# Side-chain substitutions in a minibinder against an actinomycete acyl-CoA thioesterase

The surface covered by the binder on its target, an acyl-CoA thioesterase from Actinomycetes, comprised a helix near the C-terminus and the loop following it, the end of another helix, and a loop and strand near the N-terminus.

Target sequence: MPVPGNAAKRHIIAVNGSDVWRSEFRLRFGDFDGLGHLTASVYLAFFEETRSAWMTGTLGVAYPTYVVATQHIEYLHEVTPDDGAVSVELALREVRTSSFRVVEHLTTAGYLCARSTATLAMWDMERRQSRPITPDERAVFEAYLAEPTHPMTP

Starting sequence of the 92-residue minibinder: NEAARELEAELERLEHAILSQEEKKAAVRQLIRGFERLARDGGLSKKSREEFQEMADWLERLANLNLPDPAFHAVASKGKRSLRWIMAEDAQ

Backbone model:
């Protein structure tokens, strides 16, 4: 049986009293390679699923329409099968005309295990090109724009 | 500043409130009035008044949107943190 939805089962859509988004992911044996290491592709999947849940949850849309222009990831602490779950927190650092920058912290058991900084661009599916962030989208994204001294400031 | 304390209390309540879309829109309009009152408060610095007006302007762009709960709660949280920050800077 495939183990789809590891990320999808435990998305914490609402972050009470906070301007950061949090998603939770249950770890499964298939997330680790034969040496017990959480694979790079699984880290990427957790970040992508967090972005997707954030955008669909905050905009009320069926699916996100963005592309990743750049991404930088730091691996800071090992994740082991015994950890059971990880949490990804997401906040925005910058909102430009068509793009915005997200910072994501992957944590478990109080450890910061990975940090991602990525530039995302809104995408026009019909024209197959980037598009401006709409005024409505921008206003909602600005609620997640963290102050320079915010804990998730790179 | 009594107006700031009243606004902060409302923002704290809204951070966790489960409201209908009409109630959310009414809450956003009430927040706009609260920030505009601070934007006109002669006891605050010009910089602080301008920052409060920017908060009101931002909320105006949200006033007619049907915000899902996570977005509405994030708006309230941002409002509360910004209010606290601006008031702390004004006191210095």
């Amino acid at each position: 049986m495939p183990v789809p939805g590891n990320a999808a089962k435990r998305h914490i859509i609402a972050v009470n009293g906070s301007d950061v988004w949090r998603s939770e992911f249950r770890l499964r044996f298939g997330d680790f390679d034969g040496l017990g290491h959480l694979t790079a592709s699984v880290y990427l999947a957790f970040f992508e699923e967090t972005r997707s849940a954030w955008m669909t949850g905050t905009l009320g849309v069926a699916y996100p329409t963005y592309v990743v222009a750049t991404q930088h990831i730091e691996y800071l602490h090992e994740v082991t099968p015994d950890d059971g779950a990880v949490s990804v927190e997401l906040a925005l650092r910058e909102v430009r005309t068509s793009s915005f920058r997200v910072v994501e912290h992957l944590t478990t058991a109080g450890y910061l295990c990975a940090r991602s900084t990525a530039t995302l661009a809104m995408w026009d599916m019909e024209r197959r090109q980037s598009r401006p962030i709409t005024p409505d989208e921008r206003a909602v994204f600005e609620a997640y724009l963290a102050e320079p001294t915010h804990p998730m400031t790179p | 500043n009594e107006a700031a304390r009243e606004l902060e209390a409302e923002l704290e309540r809204l951070e966790h409130a489960i409201l209908s879309q009409e109630e959310k829109k009414a809450a956003v309009r009430q927040l706009i009035r609260g920030f505009e009152r601070l934007a006109r408060d002669g006891g605050l610095s010009k910089k602080s008044r301008e920052e409060f007006q920017e908060m009101a302007d931002w909320l105006e762009r949200l006033a007619n949107l049907n915000l899902p709960d996570p977005a509405f709660h994030a708006v309230a949280s941002k409002g509360k943190r910004s209010l606290r920050w601006i008031m702390a800077e004004d006191a210095q």

All structures and binding effects described here were computed, and none was measured.

In the starting model, binder helix 3 lay against target A139, E142 and A143, and the next loop touched target D136 and T58. Binder helix 4 ran past target W21, T58 and Y144 toward the acidic D19 and E147. Each candidate carried one substitution in the reference, the best design up to that point, which was initially the starting design.

(1) The modeled complex suggested that R61→F, in binder helix 3, greatly loosened binding to the target. The arginine had formed a salt bridge with target E142, whereas the candidate could not be placed on the target with confidence. Phenylalanine has no charge to offer a carboxylate, so loss of the ion pair was the likely cause.

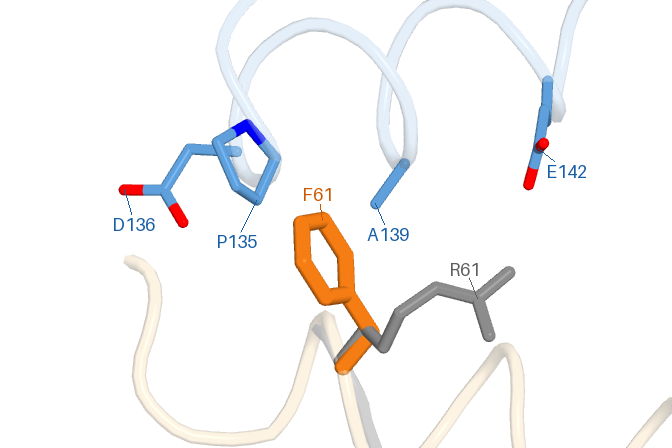
R61→F overlaid on the reference pose near target A139 and E142, with the old side chain gray, the new one orange and target residues blue. Dashes in these pictures mark polar contacts in a single prediction; the discussion ignores those that don't recur across predictions.

(2) When W58→I was introduced into helix 3 of the reference, predicted binding declined sharply. The tryptophan had rested against target A139, E142 and A143 and hydrogen-bonded to the A139 backbone. No reliable pose emerged with isoleucine, which is hydrophobic but presumably could replace neither the broad ring nor its NH donor.

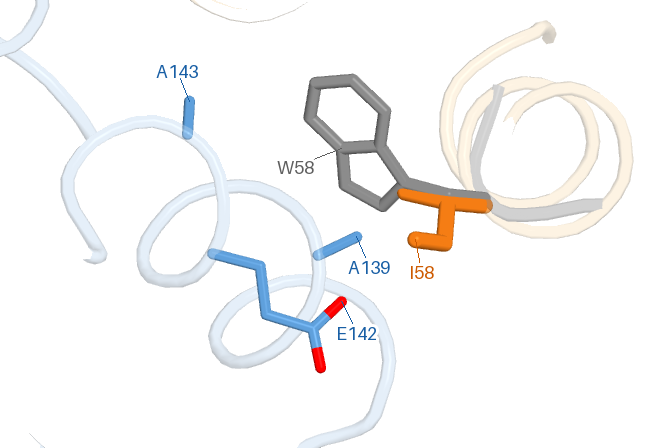
W58→I overlaid on the reference pose, with target A139, E142 and A143.

(3) For P70→Q, at the start of binder helix 4, computed binding was lower. The proline had lain against target W21, and the candidate's placement was uncertain. Proline pairs well with aromatic rings and suits the first turn of a helix, advantages that a flexible, polar glutamine may have forfeited.

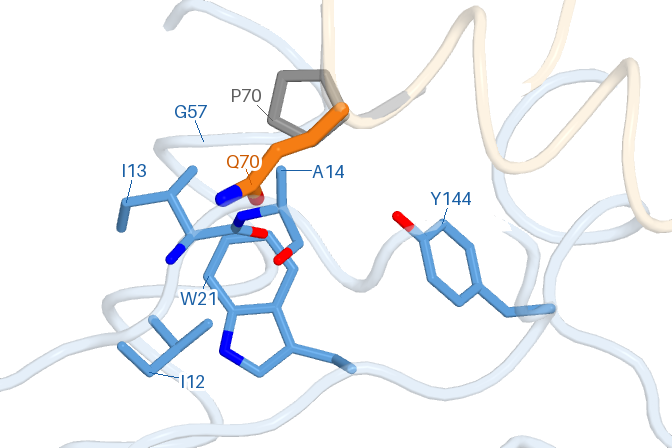
P70→Q overlaid on the reference pose near target W21, G57 and Y144.

(4) The predicted effect of W58→A was to reduce binding severely. A methyl group replaced the indole that had spanned target A139, E142 and A143, and no dependable complex resulted. Together with the isoleucine candidate, this suggested that smaller aliphatic groups could not stand in for the ring.

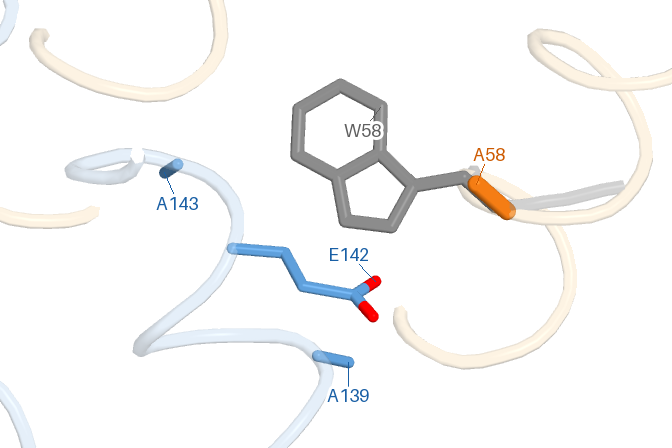
W58→A overlaid on the reference pose, with target A139, E142 and A143.

(5) Judged against the reference, A74→G in binder helix 4 conferred greatly diminished binding in the model. The alanine had sat against target Y144, while the glycine candidate had no well-defined pose. Removing the methyl group probably cost both a close nonpolar contact and some helix stability.

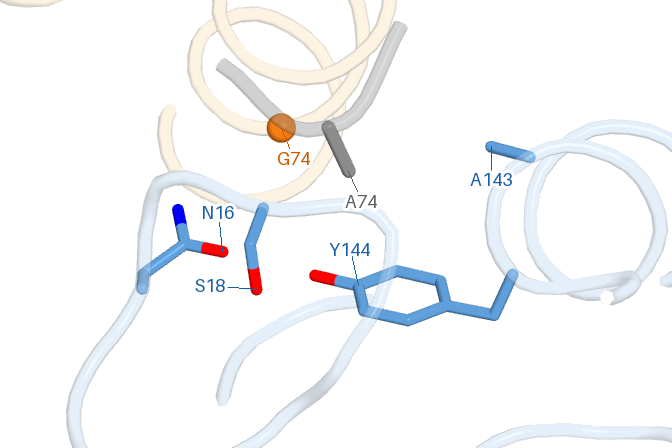
A74→G, with target N16, S18, A143 and Y144.

(6) Modeling suggested that V75→L, also in binder helix 4, loosened binding considerably. The valine had only grazed target A143, yet leucine left the binder without a trustworthy placement. So slight a contact did not explain the loss, although the larger side chain may have disturbed packing within the binder.

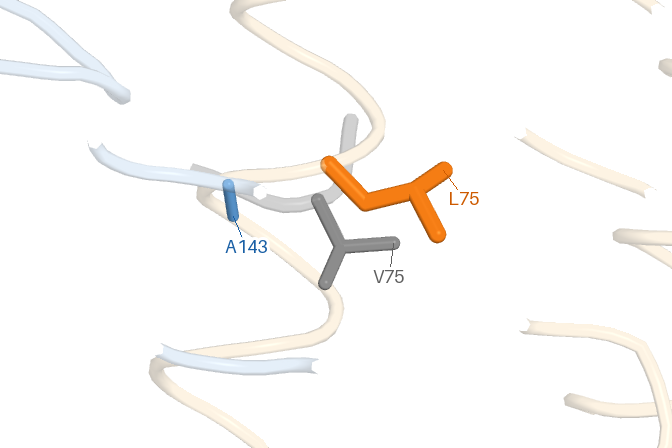
V75→L beside target A143.

(7) When W85→R was introduced toward the end of binder helix 4, predicted binding improved greatly. Neither residue held a steady contact with the target, and binder R81 lost its hydrogen bond to the backbone of target G17, so the contacts did not account for the gain. One possibility was that added positive charge suited this acidic surface. The candidate became the reference.

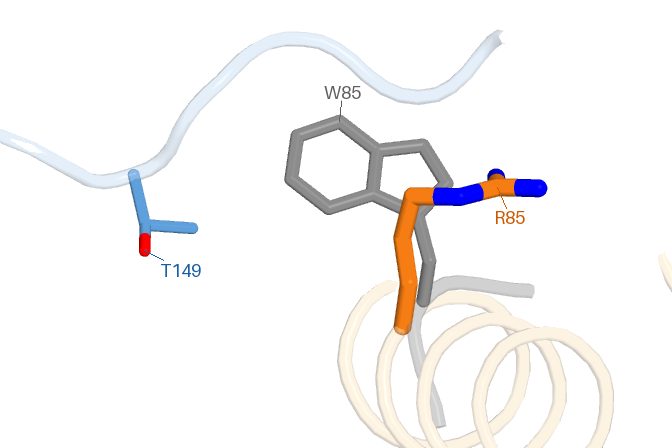
W85→R, with target T149.

(8) For W58→F, computed binding was far lower than that of the new reference. The tryptophan had still covered target E142 and A143 and donated a hydrogen bond to the A139 backbone, but phenylalanine yielded no credible pose. Aromatic character alone therefore seemed insufficient, and all the replacements pointed to a need for the indole's size, its NH, or both.

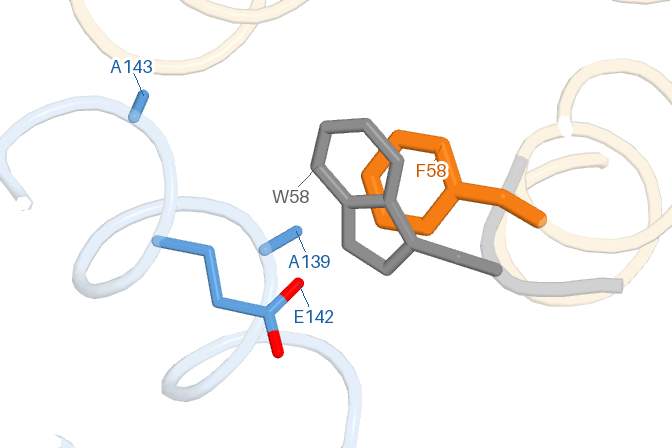
W58→F, with target A139, E142 and A143.

(9) What V75→N did, in the prediction, was reduce binding steeply. The valine's contact with target A143 had again been marginal, and the candidate could not be positioned reliably. Since both a larger nonpolar residue and a polar one fared badly, valine's compact, nonpolar shape may have supported the binder's own fold.

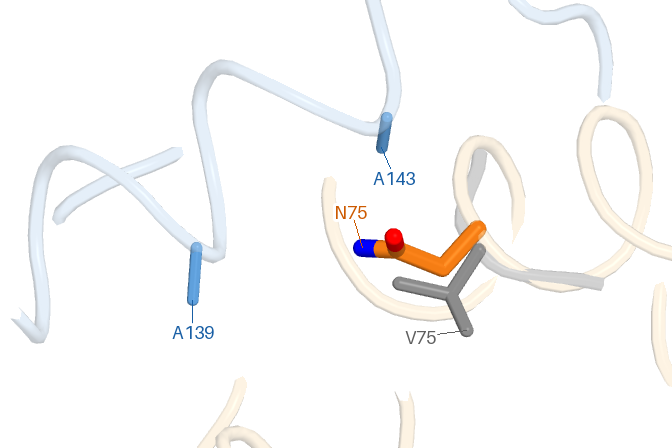
V75→N overlaid on the reference pose, with target A139 and A143.

(10) Judged against the reference, L67→W, in the loop between binder helices 3 and 4, conferred much weaker predicted binding. The leucine had merely brushed target V140, and tryptophan produced no convincing complex. Its bulk may have crowded the interface or distorted the turn between the helices.

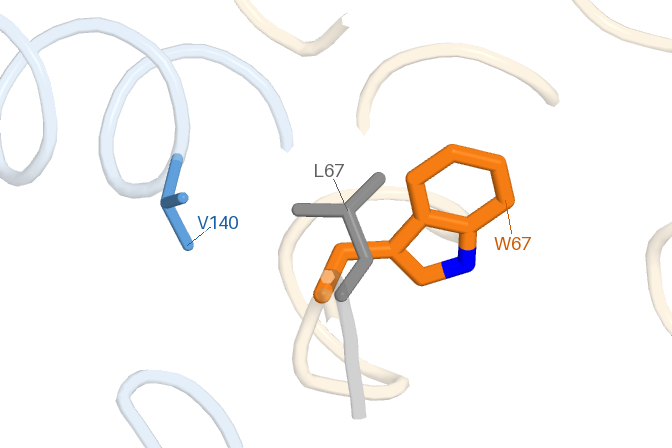
L67→W overlaid on the reference pose, with target V140.

(11) The model suggested that K78→L, in binder helix 4, loosened binding markedly. In the reference, the lysine had lain along target E142 and A143 and hydrogen-bonded to the E142 backbone. The candidate's pose was unresolved, plausibly because leucine lacks the charged amino group that suits backbone carbonyls and acidic surroundings.

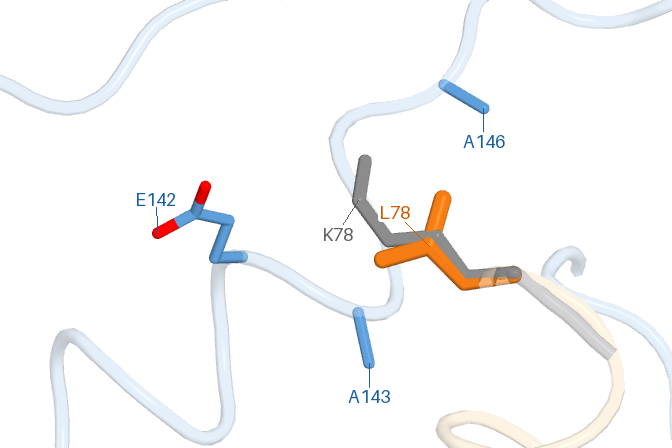
K78→L overlaid on the reference pose, with target E142, A143 and A146.

(12) When M55→K was introduced into binder helix 3, predicted binding improved. The methionine had made no lasting target contact, whereas the lysine formed a salt bridge with target E147. Binder S77 also gained a hydrogen bond to target D19, and binder K78 and R81 settled against target E147 and H150, respectively. The benefit may thus have come from both the ion pair and a better-seated helix 4. This candidate, which retained R85, became the reference.

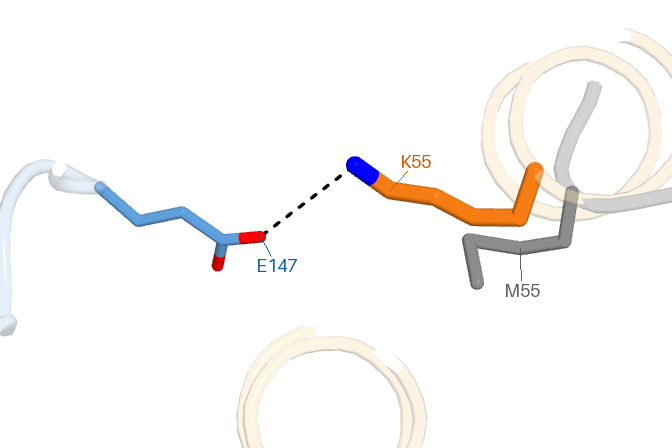
M55→K, with target E147.

(13) For A71→K, early in binder helix 4, computed binding was much lower. The alanine had fitted against target T58, and no secure placement was found with lysine. A long, charged side chain was probably hard to accommodate in this largely nonpolar region, near target L59, V140 and Y144.

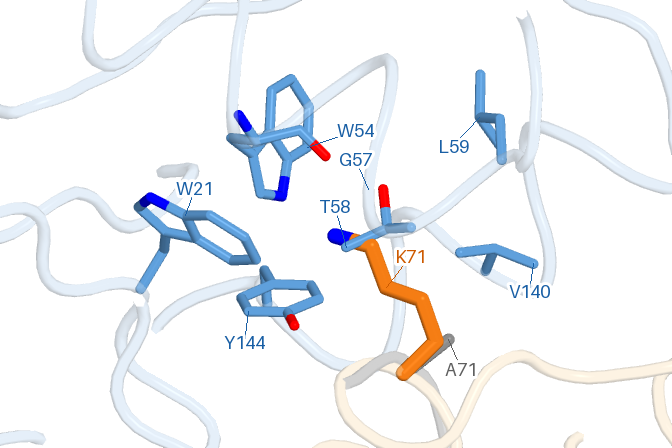
A71→K overlaid on the reference pose near target T58, L59, V140 and Y144.

(14) The predicted effect of S82→E, in binder helix 4, was to leave binding about as it was. The serine had hydrogen-bonded to target E147, whereas glutamate put a like charge beside it. Binder K55 lost its salt bridge and K78 its packing with that residue, and binder S77 lost a hydrogen bond to target D19. The contacts did not reveal why this cost so little, and the reference was kept.

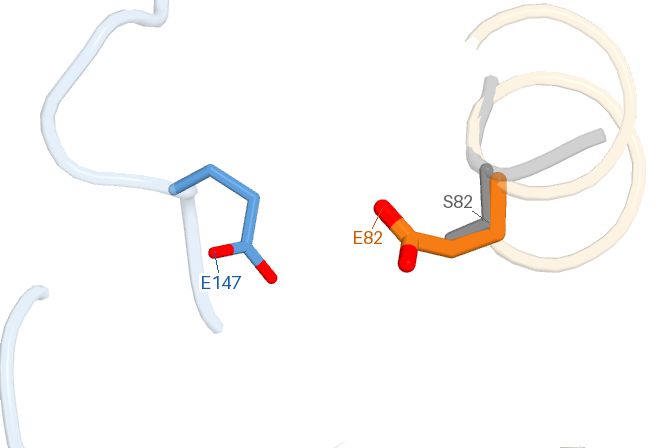
S82→E, with target E147.

(15) Judged against the reference, K55→R conferred greatly diminished binding in the model. Arginine preserved the salt bridge with target E147, but binder L62 lost contact with target V140, and binder S77 lost its hydrogen bonds to the side chain and backbone of target D19. Accommodating the larger guanidinium group may have shifted the binder at the expense of these contacts.

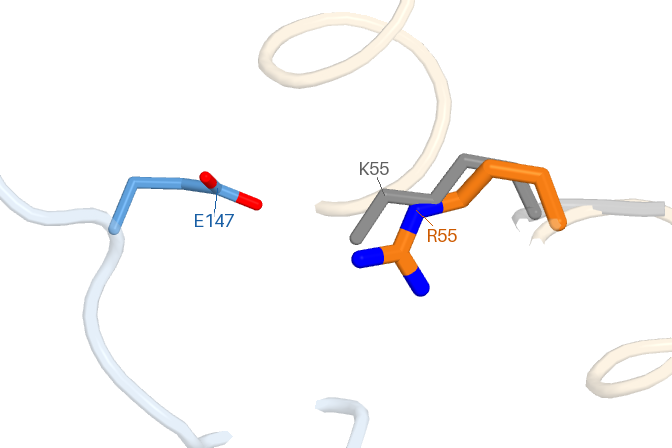
K55→R, with target E147.

(16) Modeling suggested that R61→K loosened binding substantially. The arginine had paired with target E142, and although lysine kept the charge, the candidate lacked a reliable pose. Read alongside the phenylalanine result, this implied that arginine's reach or hydrogen-bonding geometry mattered beyond charge alone.

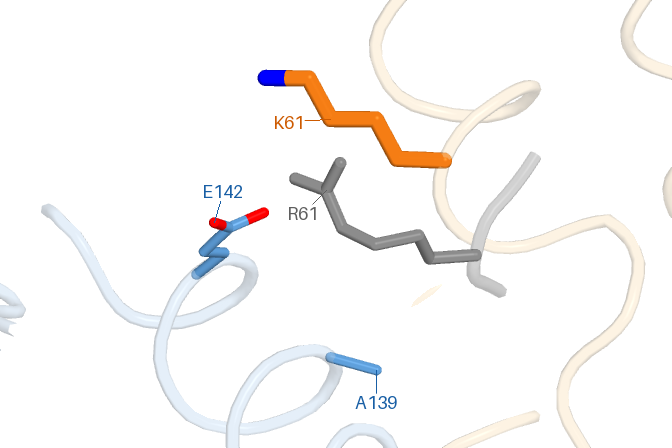
R61→K, with target A139 and E142.

(17) When E15→Q was introduced into binder helix 1, predicted binding improved. The glutamate had scarcely reached target N16 and G17, whereas glutamine hydrogen-bonded to the G17 backbone, and binder A74 gained contact with target D19. An amide can donate a hydrogen bond where a carboxylate cannot, and removing a negative charge may also have eased the approach to this acidic loop. The substitution was carried forward.

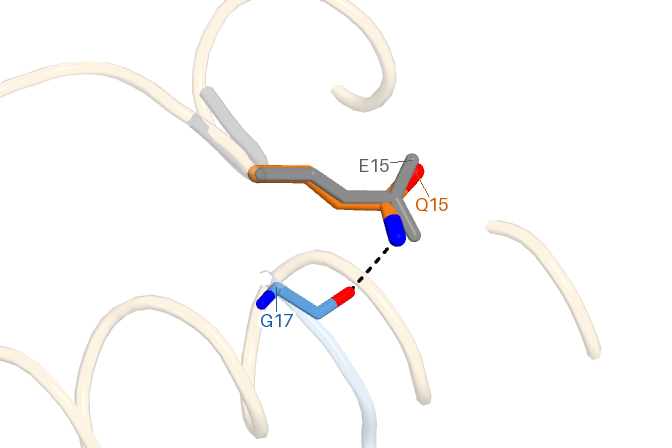
E15→Q, with target G17.

(18) For S82→Y, computed binding was far lower. Like the serine in this reference, tyrosine made only glancing contact with target E147. Binder Q15 and P70 gained packing against target G17 and N16, respectively, but binder L62 parted from target V140, and binder W58 exchanged its hydrogen bond to the target A139 backbone for one to E142. The bulky ring may have displaced helix 3 indirectly, and the reference was retained.

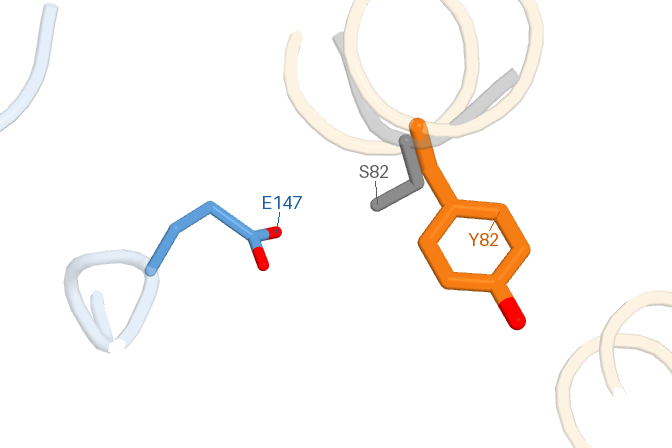
S82→Y, with target E147.

The best design overall was candidate 17, which combined W85→R, M55→K and E15→Q. Its interface was modeled with confidence, and its predicted binding was far better than that of the starting design.

Final sequence: NEAARELEAELERLQHAILSQEEKKAAVRQLIRGFERLARDGGLSKKSREEFQEKADWLERLANLNLPDPAFHAVASKGKRSLRRIMAEDAQ

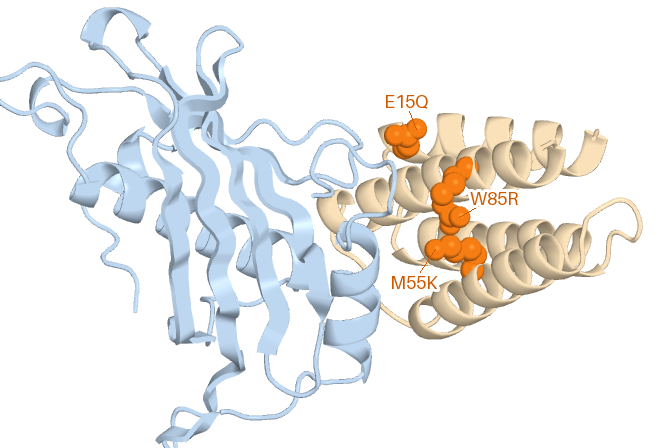
The final complex, with the target pale blue, the binder pale orange and the side chains that differ from the start shown as orange spheres.

Taken together, the predictions favored a binder anchored on the target's C-terminal helix by tryptophan at position 58, hydrogen-bonded to the target A139 backbone, and by arginine at 61, paired with target E142. On binder helix 4 they favored proline at 70 against target W21, alanines at 71 and 74 against target T58 and Y144, and lysine at 78 within reach of the target backbone. Binder L67 and V75 were best left unchanged despite their slight contacts.

Around this core, the predictions favored glutamine at binder position 15, facing target G17, and positive charge in the form of lysine at 55 and arginine at 85. In the final model, binder S77 and R81 engaged target D19, and the salt bridge to target E147 came from binder R85 rather than K55, so general charge complementarity may have mattered more there than any fixed pair. The predictions disfavored added bulk at binder positions 67, 71 and 75, a polar residue at 70 or 75, glycine at 74, leucine at 78 and tyrosine at 82. They also disfavored the seemingly conservative choices of phenylalanine at 58, lysine at 61 and arginine at 55.